# A nanobody against an SRPBCC domain-containing protein

A phenylalanine surrounded by charged side chains marks a helical site on the target, an SRPBCC domain-containing protein from Scenedesmaceae. All structures and outcomes described here came from computation, with none measured at the bench.

Target sequence: MISTVCKIDTELVIPASPAQVWSVFGDFANWGQWNDFMVLPITPSTVGKNCRVLFHLDGGCIKRSVHDPEIMVLDKDRELRWKDYRGAIFSQFFRGSHWYVLQPLPNGHTRFVHGAEMMGLAIPFLGATMRATLQGYKRFNQALADEVVFRCKRQAGKRAVA

Starting nanobody: QVQLVESGGGLVQAGGSLRLSCAASGRTFRLKAVGWFRQAQGKEREFVATIIFSDGSTYYTNSVKGRFTISRDDATNTVYLQMNSLKPEDTAIYYCAAANSDDTEDYTNPDEYRYWGQGTQVTVSS

Predicted structure:
Amino acid sequence: MISTVCKIDTELVIPASPAQVWSVFGDFANWGQWNDFMVLPITPSTVGKNCRVLFHLDGGCIKRSVHDPEIMVLDKDRELRWKDYRGAIFSQFFRGSHWYVLQPLPNGHTRFVHGAEMMGLAIPFLGATMRATLQGYKRFNQALADEVVFRCKRQAGKRAVA
Amino acid sequence: QVQLVESGGGLVQAGGSLRLSCAASGRTFRLKAVGWFRQAQGKEREFVATIIFSDGSTYYTNSVKGRFTISRDDATNTVYLQMNSLKPEDTAIYYCAAANSDDTEDYTNPDEYRYWGQGTQVTVSS
Repeated sequence: MISTVCKIDTELVIPASPAQVWSVFGDFANWGQWNDFMVLPITPSTVGKNCRVLFHLDGGCIKRSVHDPEIMVLDKDRELRWKDYRGAIFSQFFRGSHWYVLQPLPNGHTRFVHGAEMMGLAIPFLGATMRATLQGYKRFNQALADEVVFRCKRQAGKRAVA
Repeated sequence: QVQLVESGGGLVQAGGSLRLSCAASGRTFRLKAVGWFRQAQGKEREFVATIIFSDGSTYYTNSVKGRFTISRDDATNTVYLQMNSLKPEDTAIYYCAAANSDDTEDYTNPDEYRYWGQGTQVTVSS
């Protein structure tokens, strides 16, 4: 049986608090300063409104893709979630949701959960694109962690000198 | 996002000269400064020189003033460190580093530099 559902699940522990992670992640206009996979030409603002996401893919036939998903969750320090639903006919071929969840850990660190679920009749034909998307998520996660760690070290160094 | 590659290191006799190069690639338009740091064996990484891109200001640690010159070639995204009158105590691994923060107060502090090269060895023999 051919699957019409593709799930992507990634996670990474970032040695910083959820607020510290969100200070980088939640600065949506500046994602391009630290990652090369994904930028937000129209930033998330309010649940129920759309943002614009531009993906740079390193593989498959699709090199760039642009989506205008609707914001479903925008909870500071906790979660960003959106869905891509483009009317009843197109969404039978492709629809999806995409989430970023900051889970506090007992040691004060953050488990950054970054996932997606894509569905529809086109999914069986998008294997290379889905694999490129998974790799892009992993690069995004690591770039976020690296930027957060740098900013935390920089702030600690400033306090020690002052 | 930014890659820094150092070159120009090597073995030189005391009194000699070397020119180090730091080639920057990737998303370089936000870089605010490029500096050189060095680390001798068994010692902490120490500041050598930096150039500020906004106004071309340069800063040097006291032990290299008058001997080392930092410069920038905007056309090639390359920063140079001209090292003259080299001494055995200049022996170290030299690292290129780049800062992209708008609010840097102390360019001698390595924690202000986001991106780092892998380093190039400079050895000055007596």

Residues are numbered sequentially along each chain, without an antibody numbering scheme. At the start, the nanobody's Gln1 and CDR1 met the target around Gly32 to Asn35, while CDR3 lay against the helix bearing the target's Phe150. Each variant was made from, and compared with, the best design so far, called the baseline. Mutations always refer to the nanobody.

## CDR3 and the target helix

E112G+R114G was predicted to be severely damaging. The nanobody's Glu112 had formed a salt bridge with the target's Arg154, and its Arg114 had paired with Glu147 while resting on Phe150. Glycine offers neither charge nor side-chain packing and loosens the backbone, which may explain why no reliable complex emerged.

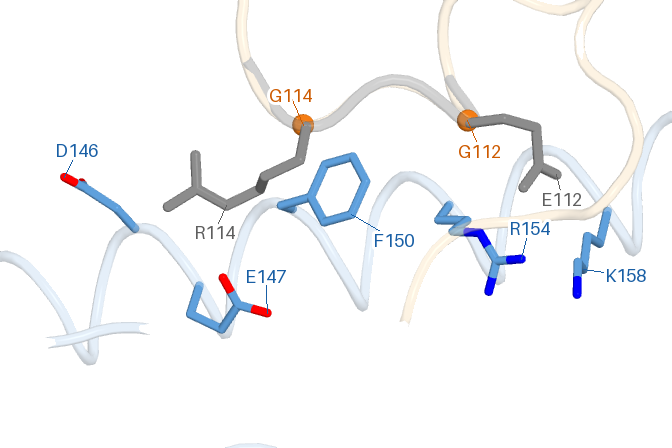
E112G+R114G is overlaid on the earlier pose near target Glu147, Phe150 and Arg154, with old side chains gray, new ones orange and target residues blue. In every panel, a dashed line is a polar contact in that particular model; the discussion ignores those that don't recur across predictions.

With T104I+Y115K, predicted affinity decreased sharply. The nanobody's Thr104 and Tyr115 had only grazed the target's Arg154 and Gln33, respectively, yet the variant could not be placed with confidence. Such faint contacts do not explain the loss.

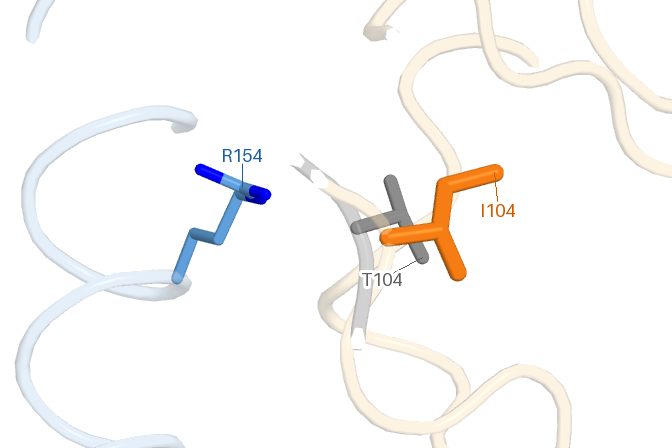
T104I is overlaid on the earlier pose beside target Arg154.

N100V+D111Y was expected to help binding and became the baseline. The nanobody's Asp111 had skimmed the helix, whereas Tyr111 packed against the target's Arg154 and Gly157. Glycine leaves room for a ring to approach a helix closely, a plausible source of the gain. However, Val100 also brushed the target's Phe150, where Asn100 had made no lasting contact, so either mutation could have contributed.

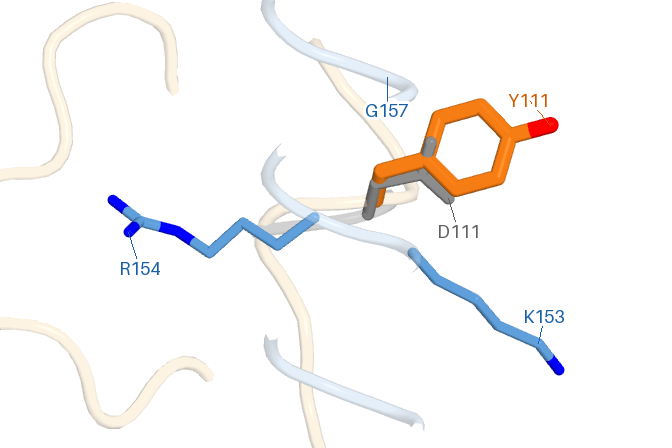
D111Y is shown with target Lys153, Arg154 and Gly157.

The modelled interaction got much weaker with S101K+Y111D, and no dependable pose remained. The variant removed the ring lying on the target's Arg154 and Gly157 and put lysine where Ser101 had lightly touched Phe150 and Arg154. Because the starting design had accommodated Asp111, repulsion between the new lysine and the basic helix may have added to the harm.

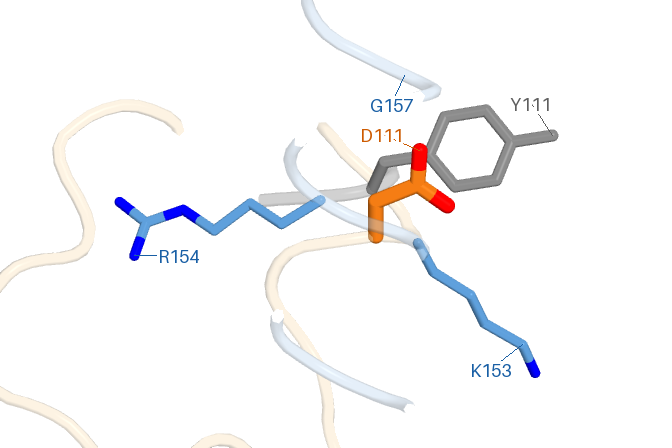
Y111D is shown with target Lys153, Arg154 and Gly157.

D103S+Y113V was predicted to diminish binding greatly. The nanobody's Asp103 had formed a salt bridge with the target's Arg154, which neutral serine cannot do, while Tyr113 had only brushed Phe150. The binding mode became uncertain, perhaps through loss of that charge pair, though the missing ring may also have supported the loop.

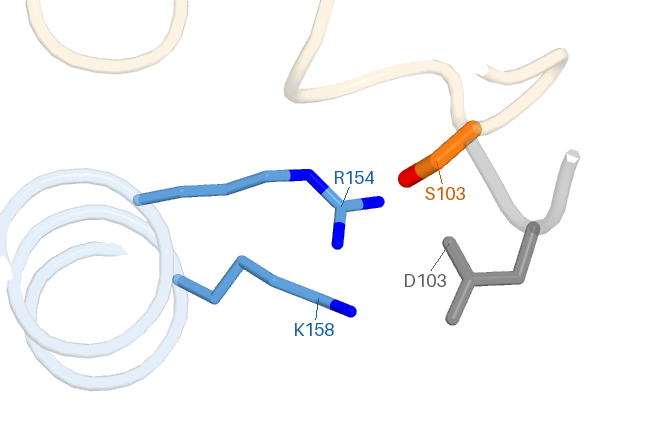
D103S is overlaid on the earlier pose near target Arg154 and Lys158.

T104V+T108S was predicted to be advantageous, and both mutations were carried forward. Val104 grazed the target's Arg154 just as threonine had, and position 108 still made no sustained contact. Elsewhere, the nanobody's Val100 settled onto Phe150, although its Arg30 came near the like-charged Arg151. The benefit was possibly indirect, through a shift in the loop.

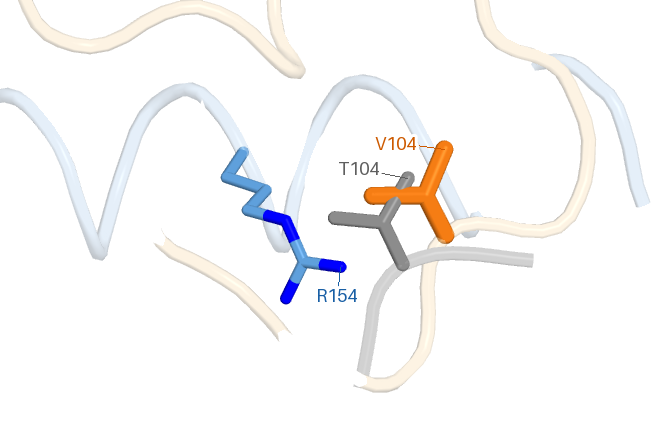
T104V is shown beside target Arg154.

## CDR1 and the CDR3 side chains

Predicted affinity fell steeply with F29G+R30Q+Y111E. Gly29 lost the packing that phenylalanine had made on the target's Gln33. Gln30 kept a hydrogen bond to that residue's backbone but gave up arginine's packing there and its salt bridge to Glu147. Glu111 merely skimmed the helix where tyrosine had covered the target's Arg154, Gly157 and Lys158, and the nanobody's Val100 no longer packed on Phe150. Reduced packing across both loops probably outweighed any attraction between glutamate and the basic helix.

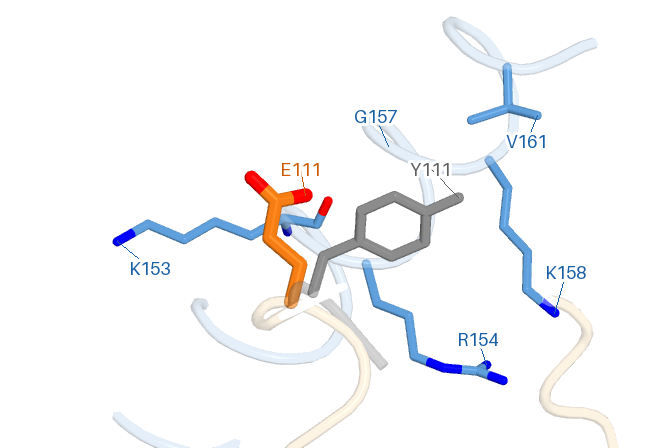
Y111E is shown with target Arg154, Gly157, Lys158 and Val161.

D103R+Y111E was expected to hurt badly. In the baseline, the nanobody's Asp103 paired with the target's Arg154 and Lys158, so arginine here would turn attraction into repulsion. The packing ring of Tyr111 was removed as well, and the model found no convincing arrangement.

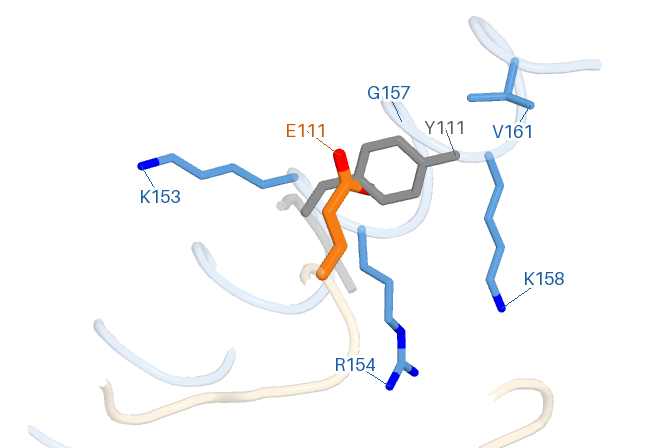
Y111E, from the D103R+Y111E variant, is shown with target Arg154, Gly157 and Lys158.

For R27K+R114V, the modelled interaction was far weaker and the pose unreliable. The nanobody's Arg27 had donated a hydrogen bond to the backbone of the target's Gly32, a role lysine might fill only imperfectly. Valine at 114 was the more drastic change, lacking the charge and reach with which arginine had engaged Glu147 and Phe150.

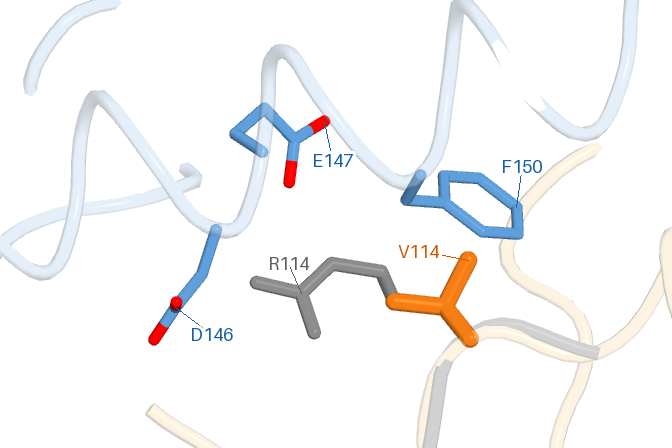
R114V is overlaid on the earlier pose near target Asp146, Glu147 and Phe150.

S101A+R114W was also predicted to be highly damaging, leaving no well-defined complex. The nanobody's Ser101 had made only a glancing contact with the target's Arg154, making position 114 the likelier cause. Tryptophan could in principle stack on the target's Phe150, but it could not replace the salt bridge to Glu147.

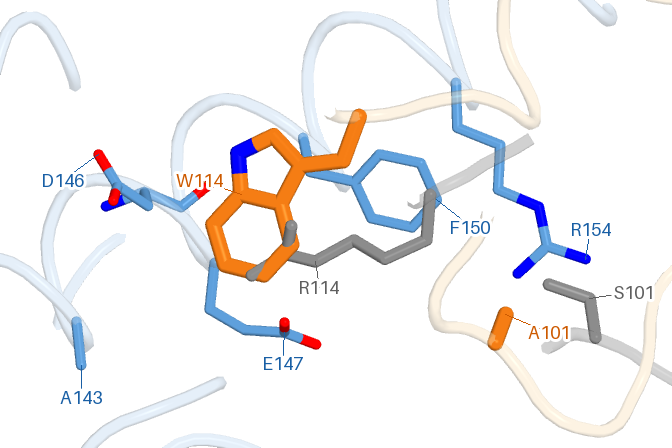
S101A+R114W is shown with target Asp146, Glu147, Phe150 and Arg154.

E112P+R114Y brought a large decrease in predicted affinity. The nanobody's Glu112 and Arg114 could no longer form their salt bridges to the target's Arg154 and Glu147, and proline may have distorted the loop. No trustworthy pose was obtained, consistent with an aromatic ring being a poor substitute for arginine at 114.

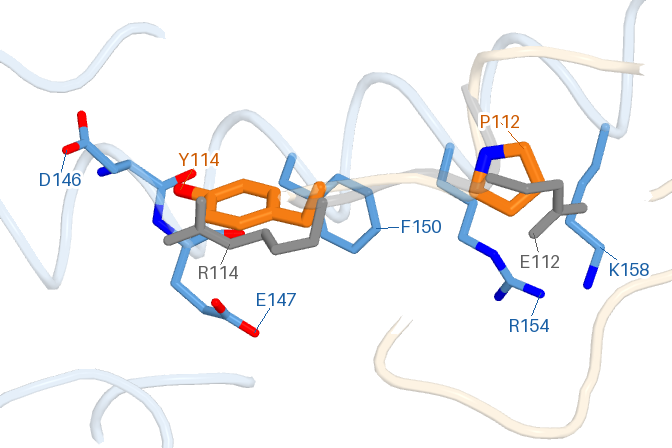
E112P+R114Y is overlaid on the earlier pose near target Glu147, Phe150 and Arg154.

R30I+V104E+Y111Q was predicted to diminish binding severely. Isoleucine could not reproduce Arg30's salt bridge with the target's Glu147, and glutamine lacked the flat surface that Tyr111 had laid on the helix. Glu104 added an acid where valine had grazed the target's Arg154, but any attraction appeared insufficient. With the pose unresolved, these effects could not be separated.

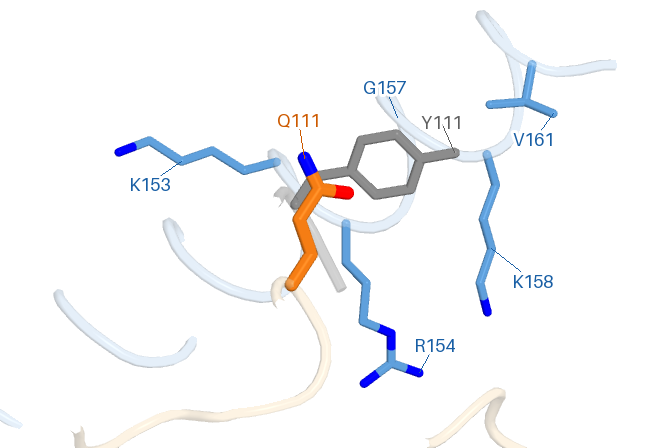
Y111Q is shown with target Arg154, Gly157 and Lys158.

## Around the target's Phe150 and Gln33

R30L+L31I+S101Y was predicted to boost binding and became the new baseline. Where Ser101 had scarcely reached the target's Arg154, Tyr101 packed on Phe150, Arg151 and Arg154 and hydrogen-bonded to Glu147. Leu30 kept the packing on the target's Gln33, shedding arginine's polar bonds but also its unfavorable approach to Arg151. Position 31 made no lasting contact before or after.

The nanobody also lost the packing of Val100 on the target's Phe150 and the bridge from Asp103 to Lys158. The tyrosine's extensive contacts probably offset these costs, although its effect was not isolated.

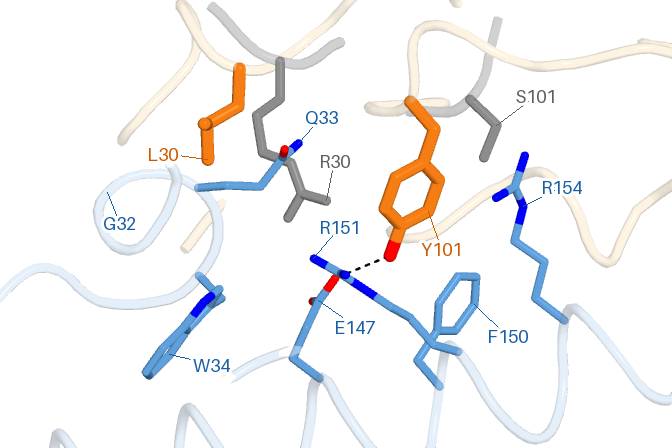
R30L+S101Y is shown with target Gln33, Glu147, Phe150, Arg151 and Arg154.

Although chemically conservative, E112Q+Y113F was expected to hurt considerably. Gln112 made only a hydrogen bond to the target's Arg154 in place of glutamate's salt bridge, while Phe113 brushed Phe150 as tyrosine had. The nanobody's Tyr101 also lost its packing on Arg151. These changes suggested that the charge at 112 mattered beyond its ability to accept hydrogen bonds.

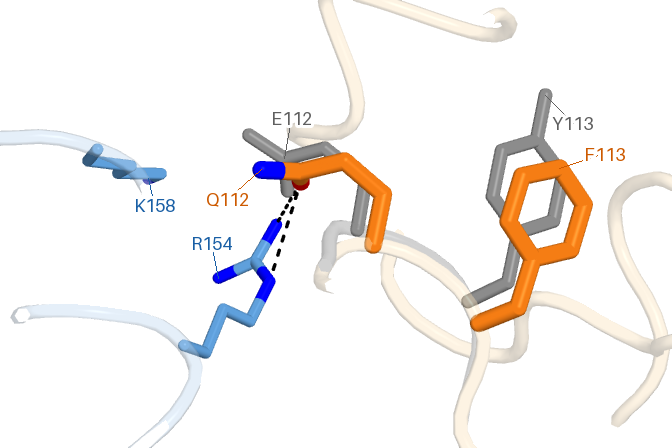
E112Q+Y113F is shown with target Arg154 and Lys158.

The modelled interaction weakened markedly with L30I+Y101V. Ile30 only grazed the target's Gln33, where leucine had packed. Val101 still rested on Arg154 but lost tyrosine's contacts with Glu147, Phe150 and Arg151, and a new backbone hydrogen bond between the nanobody's Asp103 and the target's Arg154 did not compensate. Hydrophobic character alone seemed insufficient without the right shape and reach.

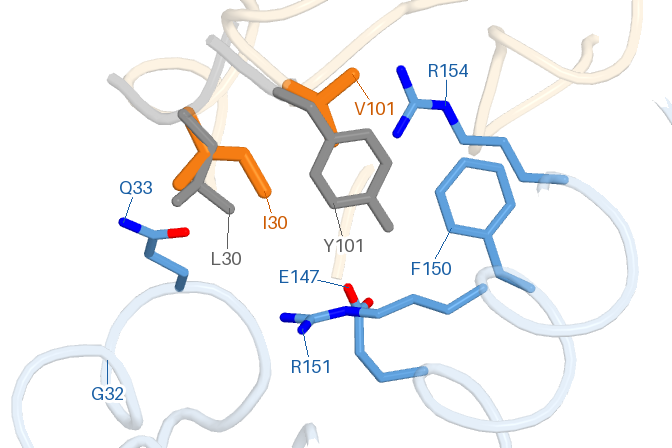
L30I+Y101V is shown with target Gln33, Glu147, Phe150, Arg151 and Arg154.

## What the target wants from a binder

The best design carried R30L+L31I+N100V+S101Y+T104V+T108S+D111Y. Its interface was modelled with confidence, and it was predicted to bind far better than the starting nanobody.

Final nanobody: QVQLVESGGGLVQAGGSLRLSCAASGRTFLIKAVGWFRQAQGKEREFVATIIFSDGSTYYTNSVKGRFTISRDDATNTVYLQMNSLKPEDTAIYYCAAAVYDDVEDYSNPYEYRYWGQGTQVTVSS

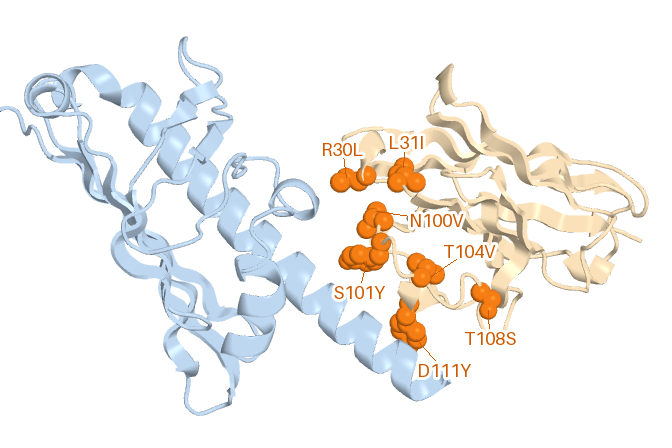
The final complex shows the target in pale blue and the nanobody in pale orange, with side chains that differ from the start as orange spheres.

The predictions favored a CDR3 that matched the target helix in both charge and shape. The nanobody's acidic Asp103 and Glu112 paired with the target's Arg154, and its long, basic Arg114 bridged to Glu147 while lying across Phe150. Tyrosine suited position 101, where its ring met the target's Phe150, Arg151 and Arg154 and its hydroxyl could reach Glu147. It also suited position 111, against the target's Gly157.

At the other patch, the nanobody's Leu30 packed on the target's Gln33, and its Arg27 bonded to the Gly32 backbone and rested on Asp36. Hydrogen bonds also linked the nanobody's Gln1 to the target's Trp34 backbone, and its Val100 backbone to the target's Gln33.

The predictions disfavored neutralizing or reversing the charges at 103 and 112, replacing Arg114 even with an aromatic residue, shrinking Tyr101, or exchanging Tyr111 for an acid or amide. Isoleucine at 30 also appeared only in poorer variants. Because every variant combined mutations, these preferences were inferences from recurring patterns and modelled contacts.